The site on this target, a DUF1659 domain-containing protein from Romboutsia, is a helical stretch that mixes acidic and aliphatic side chains, with a strand and loop alongside. The chemical problem for a nanobody is to cover greasy surface without stranding charged groups away from water. Every structure and binding outcome here comes from computation, and nothing has been measured.

Target sequence: MAVTVLNNPAGLRLKFDLGKDDLTGKTKVKSKTFSNVKYNASNEDVYEVASAIESLQEYPVLEVAKIDNTTLA

Starting nanobody: DVQLVESGGGLVQAGGSLGLSCAASGTIASRNLMGWYRQAPGKQREMVATSLNEGLDVYADSAKGRFTISRDNAKNTVYLQMNSLKPEDTAVYYCNYIDLENRANMEPYWGQGTQVTVSS

Structure prediction before any mutation:
Amino acid sequence: MAVTVLNNPAGLRLKFDLGKDDLTGKTKVKSKTFSNVKYNASNEDVYEVASAIESLQEYPVLEVAKIDNTTLA
Amino acid sequence: DVQLVESGGGLVQAGGSLGLSCAASGTIASRNLMGWYRQAPGKQREMVATSLNEGLDVYADSAKGRFTISRDNAKNTVYLQMNSLKPEDTAVYYCNYIDLENRANMEPYWGQGTQVTVSS
Repeated sequence: MAVTVLNNPAGLRLKFDLGKDDLTGKTKVKSKTFSNVKYNASNEDVYEVASAIESLQEYPVLEVAKIDNTTLA
Repeated sequence: DVQLVESGGGLVQAGGSLGLSCAASGTIASRNLMGWYRQAPGKQREMVATSLNEGLDVYADSAKGRFTISRDNAKNTVYLQMNSLKPEDTAVYYCNYIDLENRANMEPYWGQGTQVTVSS
């Protein structure tokens, strides 16, 4: 029985460092997810886009993730 | 030295459409990002969509399904087709360019912005 693989568009998630909460001492973080990334985009291209986004705003990026979406049938 | 010329903004009723364009001129890197950011009154500037000139396009969730970014690499021009516009899309839309070939000088360039106003 053959399995069909469907490569759906991927997501790009960035986790931002918002600094420490003075009362708790924990790092405040915020994630943003961007959509419609081509499933076969190279990791290098995705990382360069993420780096550019980081350079255009004040918060450092703690994590860059490509979120692949595969449907098996 | 890159200059960006935006056009296409204006006043539109909710549910309407607008097309924005931005042409880059000057010393254009063969590998670059061009995209659209917007800033509404009292809000921080946010990314709407960005496009690598080798075919990678990335969208904010607020733009998904309504906006389409496209490029004409021969003219170093990026476009934003905005459909199903809502009053909350009212903002100044800025074109952006980033040189990806010279990472030591990864310096963003910005257009002057074009006003988009969506009336209810």

Numbering runs sequentially along each chain, not by an antibody scheme. Each trial edits the best design so far, the incumbent, and is compared with it.

Trial 1 makes E107P in CDR3. The starting design has no reliable pose, so Glu107 has no contacts to describe. The edit is predicted to boost binding greatly and is carried forward. Pro107 makes no consistent target contact, so the benefit may come from stiffening the loop or removing a negative charge near an acidic site.

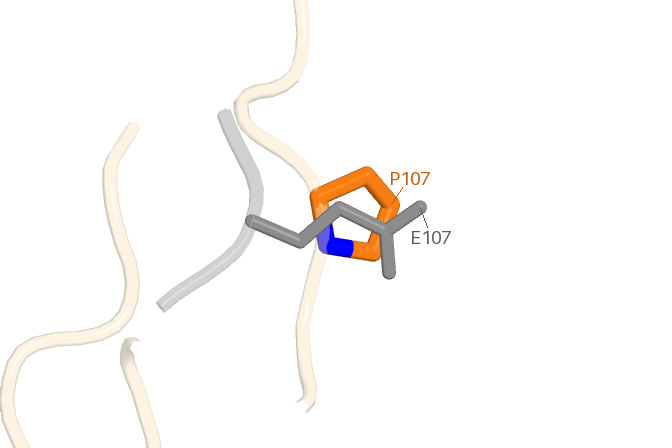
E107P has no target residue near enough to draw; close-ups show old side chains in gray, new ones in orange and target residues in blue. Only one of the repeated predictions is pictured each time, with dashes for its possible hydrogen bonds; some don't hold up in repeat predictions, and the text doesn't count them.

Trial 2 is N96Y in CDR3, where Asn96 only grazes target Leu56. It is predicted to diminish binding and is dropped. Tyr96 does pack on that leucine, and contacts appear with target Val49 and Ile53, while a hydrogen bond from binder Gln44 to target Glu58 disappears. The ring may be too bulky here, though the contacts don't settle it.

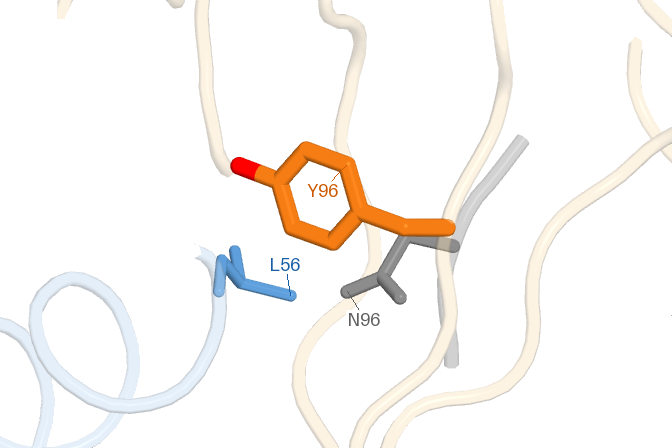
N96Y beside target Leu56.

Trial 3 pairs N96V with I98V, whose isoleucine packs on target Ala52 and Leu56. Together they are predicted to boost binding, giving a new incumbent. Both valines rest on target Leu56, and binder Leu33, Leu52 and Leu56 gain contact with target Val49. The Gln44 hydrogen bond goes here too, so its loss alone hardly explains trial 2. Compact nonpolar side chains probably seat the helix better, but neither edit is isolated.

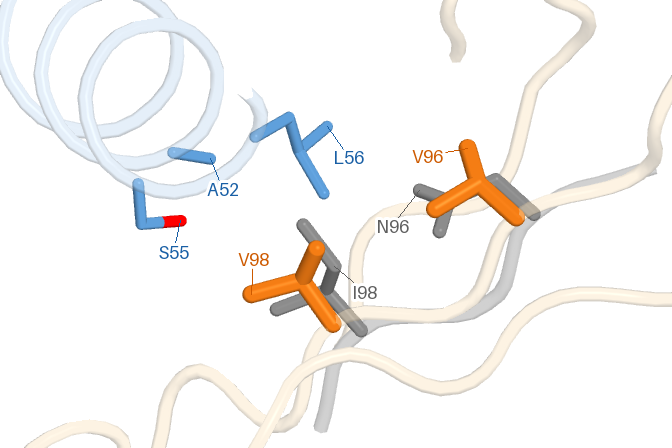
I98V and N96V with target Ala52, Ser55 and Leu56.

Trial 4 combines L33N in CDR1 with L52P and Y59M in CDR2. Both leucines pack on target Val49, and Leu52 also meets Asp45. Tyr59 lies against target Asn36 and forms a backbone-to-backbone hydrogen bond with Ser35. The set is predicted to diminish binding sharply, so the incumbent stays. No reliable pose remains, perhaps because Val49 loses nonpolar cover or proline distorts CDR2.

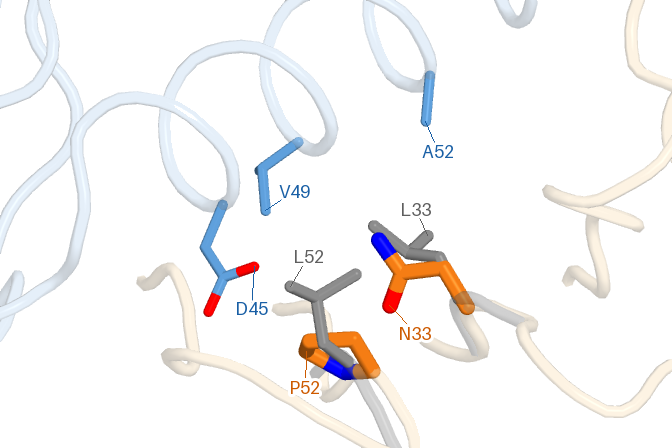
L33N and L52P, laid onto the earlier design's pose, with target Asp45, Val49 and Ala52.

Trial 5 makes L33Q and V96E, replacing residues that pack on target Val49 and Leu56, respectively. This is predicted to diminish binding severely and is discarded. The model finds no convincing complex. Both edits put polar groups against hydrocarbon, which probably costs them their water without offering a partner.

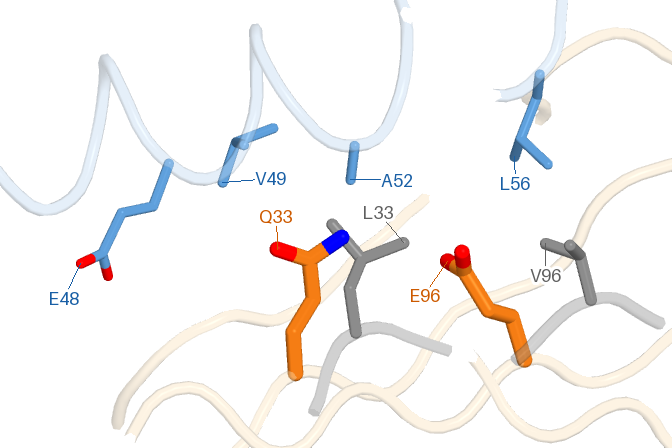
L33Q and V96E with target Glu48, Val49, Ala52 and Leu56.

Trial 6 applies V96N and P107K. Val96 sits on target Leu56, while Pro107 has no regular contact. The pair is predicted to diminish binding and is not kept. Asn96 merely brushes the leucine, Lys107 finds no steady partner, and binder Leu33 and Leu52 leave target Val49. A new salt bridge from binder Arg103 to target Glu48 apparently cannot offset the looser packing or the missing proline.

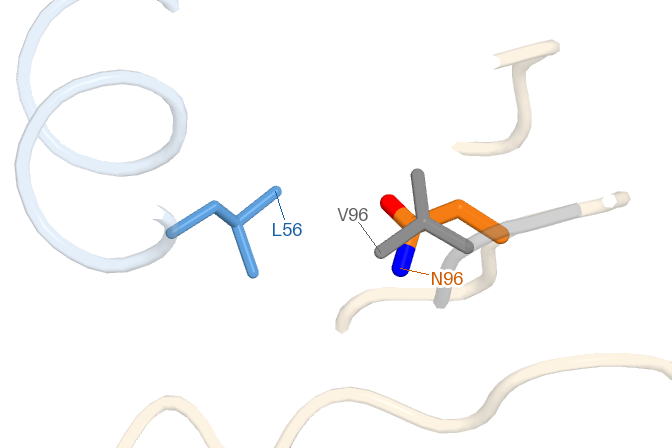
V96N beside target Leu56.

Trial 7 introduces L52Y and R103Y. Leu52 lies on target Asp45 and Val49, and Arg103 of CDR3 on target Ser51. These edits are predicted to diminish binding greatly, and the incumbent holds. The pose becomes uncertain. A ring may crowd position 52, or losing a positive charge may hurt beside the acidic helix.

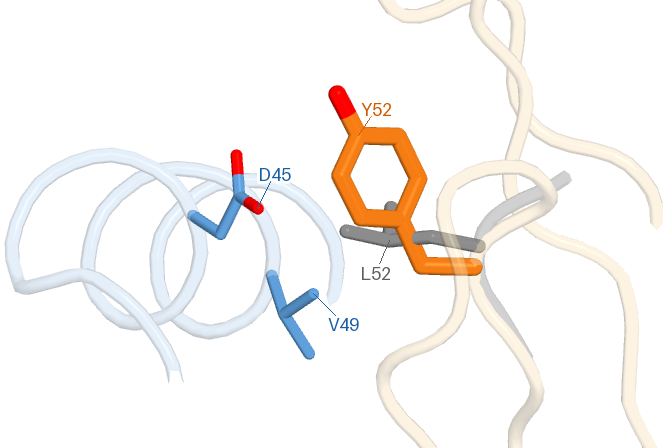
L52Y with target Asp45 and Val49.

In trial 8 the edits are D57S, Y59N and L100H. Asp57 skims target Ser35, Asn36 and Val37, Tyr59 holds Ser35 and Asn36, and Leu100 packs on target Glu48. The trio is predicted to diminish binding steeply and is set aside. With no dependable pose, the cause is unclear. Asparagine can still make a backbone hydrogen bond, but may not replace tyrosine's packing.

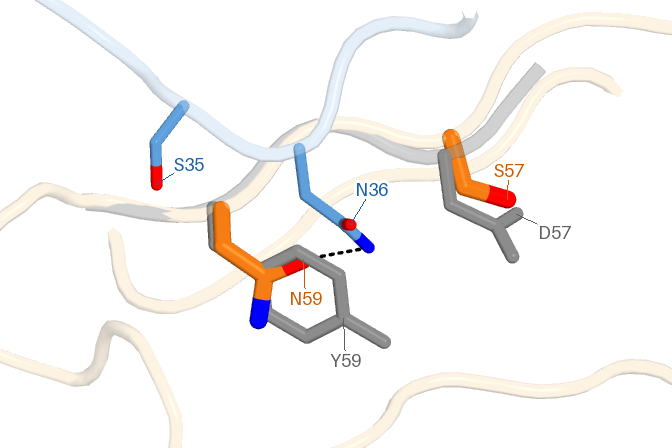
Y59N and D57S with target Ser35 and Asn36.

Trial 9 joins G55R in CDR2 to L100Y. Gly55 hydrogen-bonds through its backbone to target Lys38, and Leu100 rests on target Glu48. The combination is predicted to diminish binding, leaving the incumbent in place. Arg55 keeps the backbone bond and adds salt bridges to target Asp45 and Glu48, while Tyr100 still packs on Glu48. Those contacts don't explain the loss, though the turn may need glycine's conformational freedom.

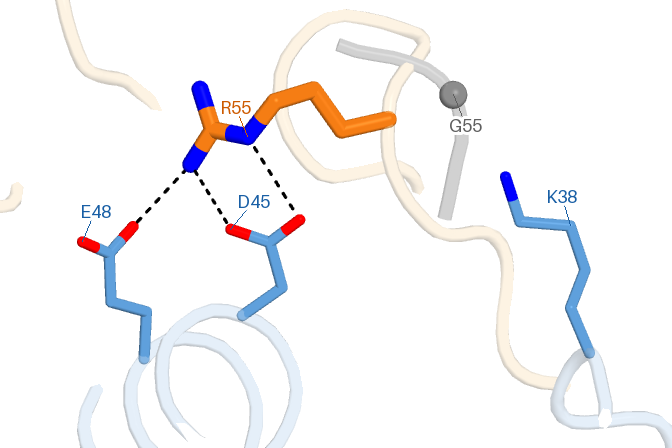
G55R with target Lys38, Asp45 and Glu48.

Trial 10 makes G55Y, L56R and V98L. Gly55 has its bond to target Lys38, binder Leu56 nestles among target Ala41, Asp45, Val46 and Val49, and Val98 touches target Leu56. The variant is predicted to diminish binding heavily and is rejected. It has no trustworthy pose. Arginine in a largely nonpolar pocket is a plausible cause, as is added bulk at the other positions.

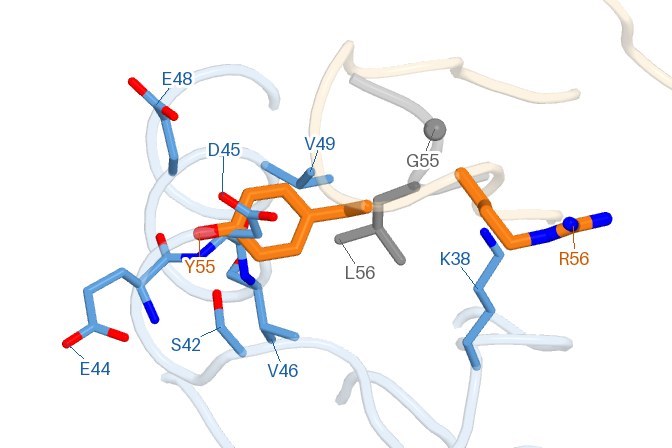
L56R and G55Y, laid onto the earlier design's pose, with nearby target residues including Lys38, Asp45, Val46 and Val49.

Trial 11 tests L52F and D57F. Leu52 covers target Asp45 and Val49, while Asp57 lightly touches the stretch from Ser35 to Val37. The two are predicted to diminish binding drastically and go no further. Again no pose is credible. As in trial 7, a ring may fit poorly at 52, but each time another edit could be responsible.

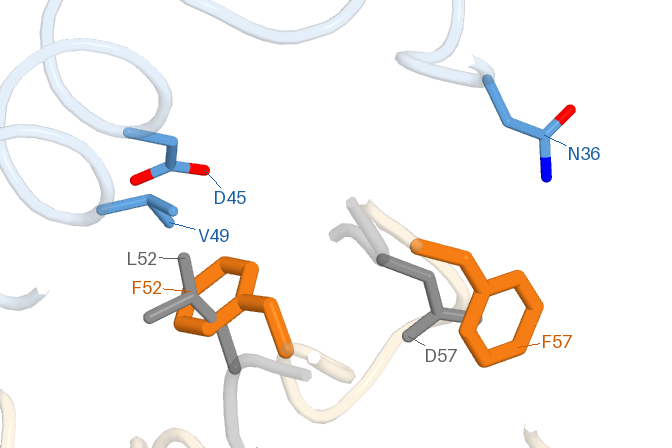
L52F and D57F with target Asn36, Asp45 and Val49.

Trial 12 is V96R alone, replacing a valine that packs on target Leu56. The edit is predicted to diminish binding greatly, so valine stays. No well-defined complex survives. A long, charged side chain probably cannot be accommodated against that leucine, which fits the earlier hints that this position prefers something small and nonpolar.

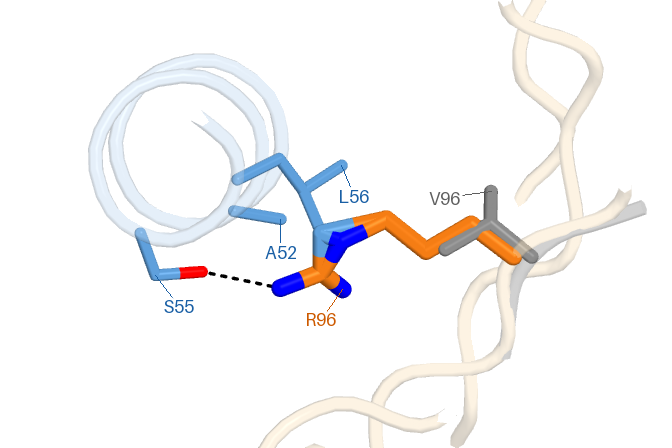
V96R with target Ala52, Ser55 and Leu56.

Trial 13 brings together E54S in CDR2 with E101A and P108S in CDR3. Neither glutamate has a steady target contact, and Pro108 packs on target Leu56. The set is predicted to boost binding and becomes the incumbent. Ser54 hydrogen-bonds to target Asp45, Ala101 remains without a steady partner, and Ser108 only grazes the leucine. Binder Leu52 gains target Glu48, Val58 gains target Val37, and Arg103 trades packing for a hydrogen bond to target Ser51. Shedding negative charge probably eases the approach to the helix, although the credit cannot be divided.

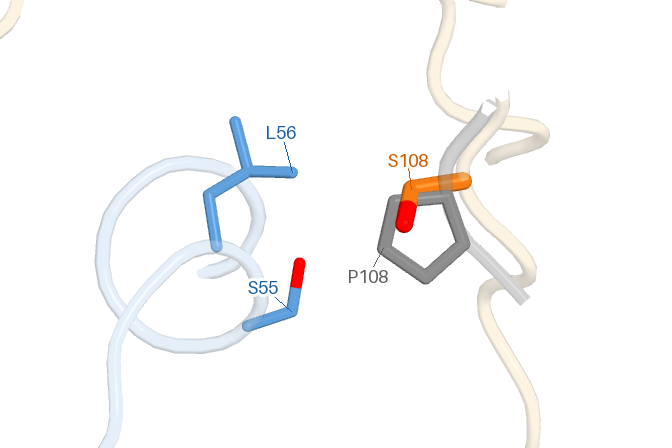
P108S with target Ser55 and Leu56.

Trial 14 makes L56S, replacing the binder leucine that sits among target Ala41, Asp45, Val46 and Val49. This is predicted to diminish binding, and leucine is retained. Ser56 hydrogen-bonds to Asp45 but gives up the packing, and binder Val58 loses target Val37. The new bond seems poor compensation for a vacated pocket.

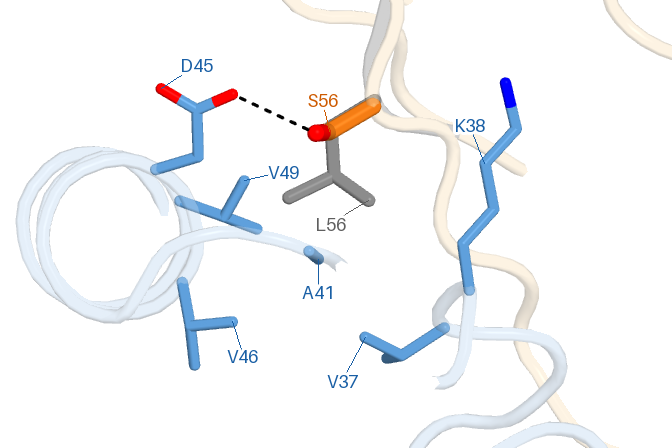
L56S with nearby target residues including Ala41, Asp45, Val46 and Val49.

Trial 15 couples G55Y with V58H. Gly55 now just brushes target Lys38, and Val58 packs on target Phe34, Val37 and Val49. The pair is predicted to diminish binding sharply and is dropped. Tyr55 lies on target Asn36, while His58 moves to Asp45 and Glu48, hydrogen-bonding to the former. Binder Ser54 loses its bond, and Leu33 and Leu52 each lose a contact. CDR2 appears to shift, perhaps because these larger residues cannot fit the old arrangement.

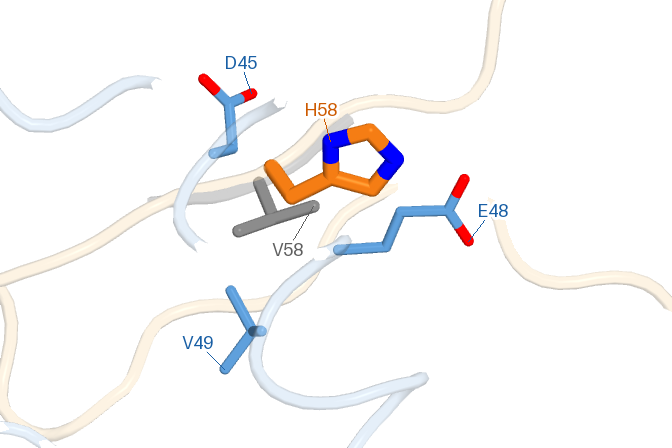
V58H, with the old binder laid onto the new pose, beside target Asp45, Glu48 and Val49.

Trial 16 makes T50L and L52R in CDR2. Thr50 grazes target Val49, and Leu52 packs on Asp45, Glu48 and Val49. Predicted binding is essentially unchanged, so the incumbent stands. Leu50 reaches target Ile53, and Arg52 forms salt bridges with both acids while still touching Val49. However, binder Arg31 loses its bridge to Asp45, and Leu33 leaves target Val49 and Ala52. The gains and losses seem to cancel.

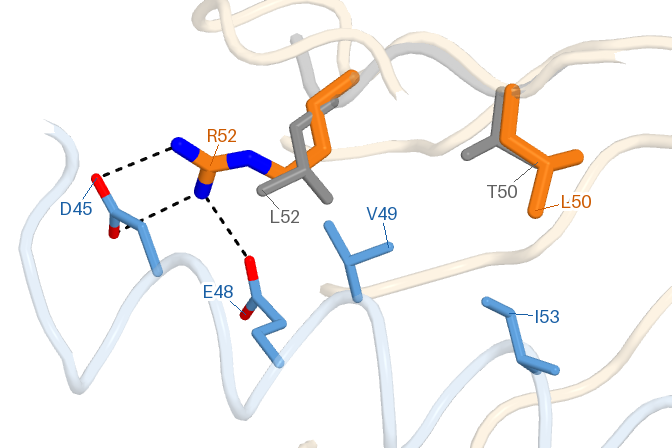
L52R and T50L with target Asp45, Glu48, Val49 and Ile53.

The best design overall comes from trial 13 and carries E54S, N96V, I98V, E101A, E107P and P108S. It is predicted to bind far better than the start, with a confidently modelled interface.

Final nanobody: DVQLVESGGGLVQAGGSLGLSCAASGTIASRNLMGWYRQAPGKQREMVATSLNSGLDVYADSAKGRFTISRDNAKNTVYLQMNSLKPEDTAVYYCVYVDLANRANMPSYWGQGTQVTVSS

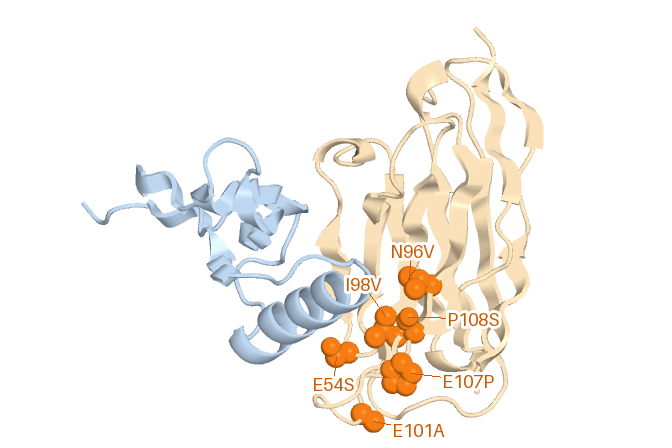
The whole final complex, with the target in pale blue, the binder in pale orange and side chains that differ from the start as orange spheres.

The predictions favor aliphatic cover for two areas of the target. Around target Val49, that means binder Leu33, Leu52, Val58 and Leu56, whose pocket is served better by leucine than by serine. Around target Leu56, it means compact Val96 and Val98, supported by framework Tyr37 and Trp110. Along the target's strand, binder Met47 packs on Phe34, while the Tyr59 backbone and Asp61 hydrogen-bond to Ser35.

At the polar edges, the predictions favor binder Arg31 pairing with target Asp45 and Glu48, Ser54 bonding to Asp45, and Arg103 to Ser51. They also favor proline over glutamate at binder position 107 and, tentatively, glycine at 55 and fewer idle acidic residues. They argue against charge or an aromatic ring at 96 and, on the weaker evidence of combined edits, against polar residues at 33 and 58 or rings at 52. Extra salt bridges are no reason in themselves to expect tighter binding, especially when they come at the cost of nonpolar packing.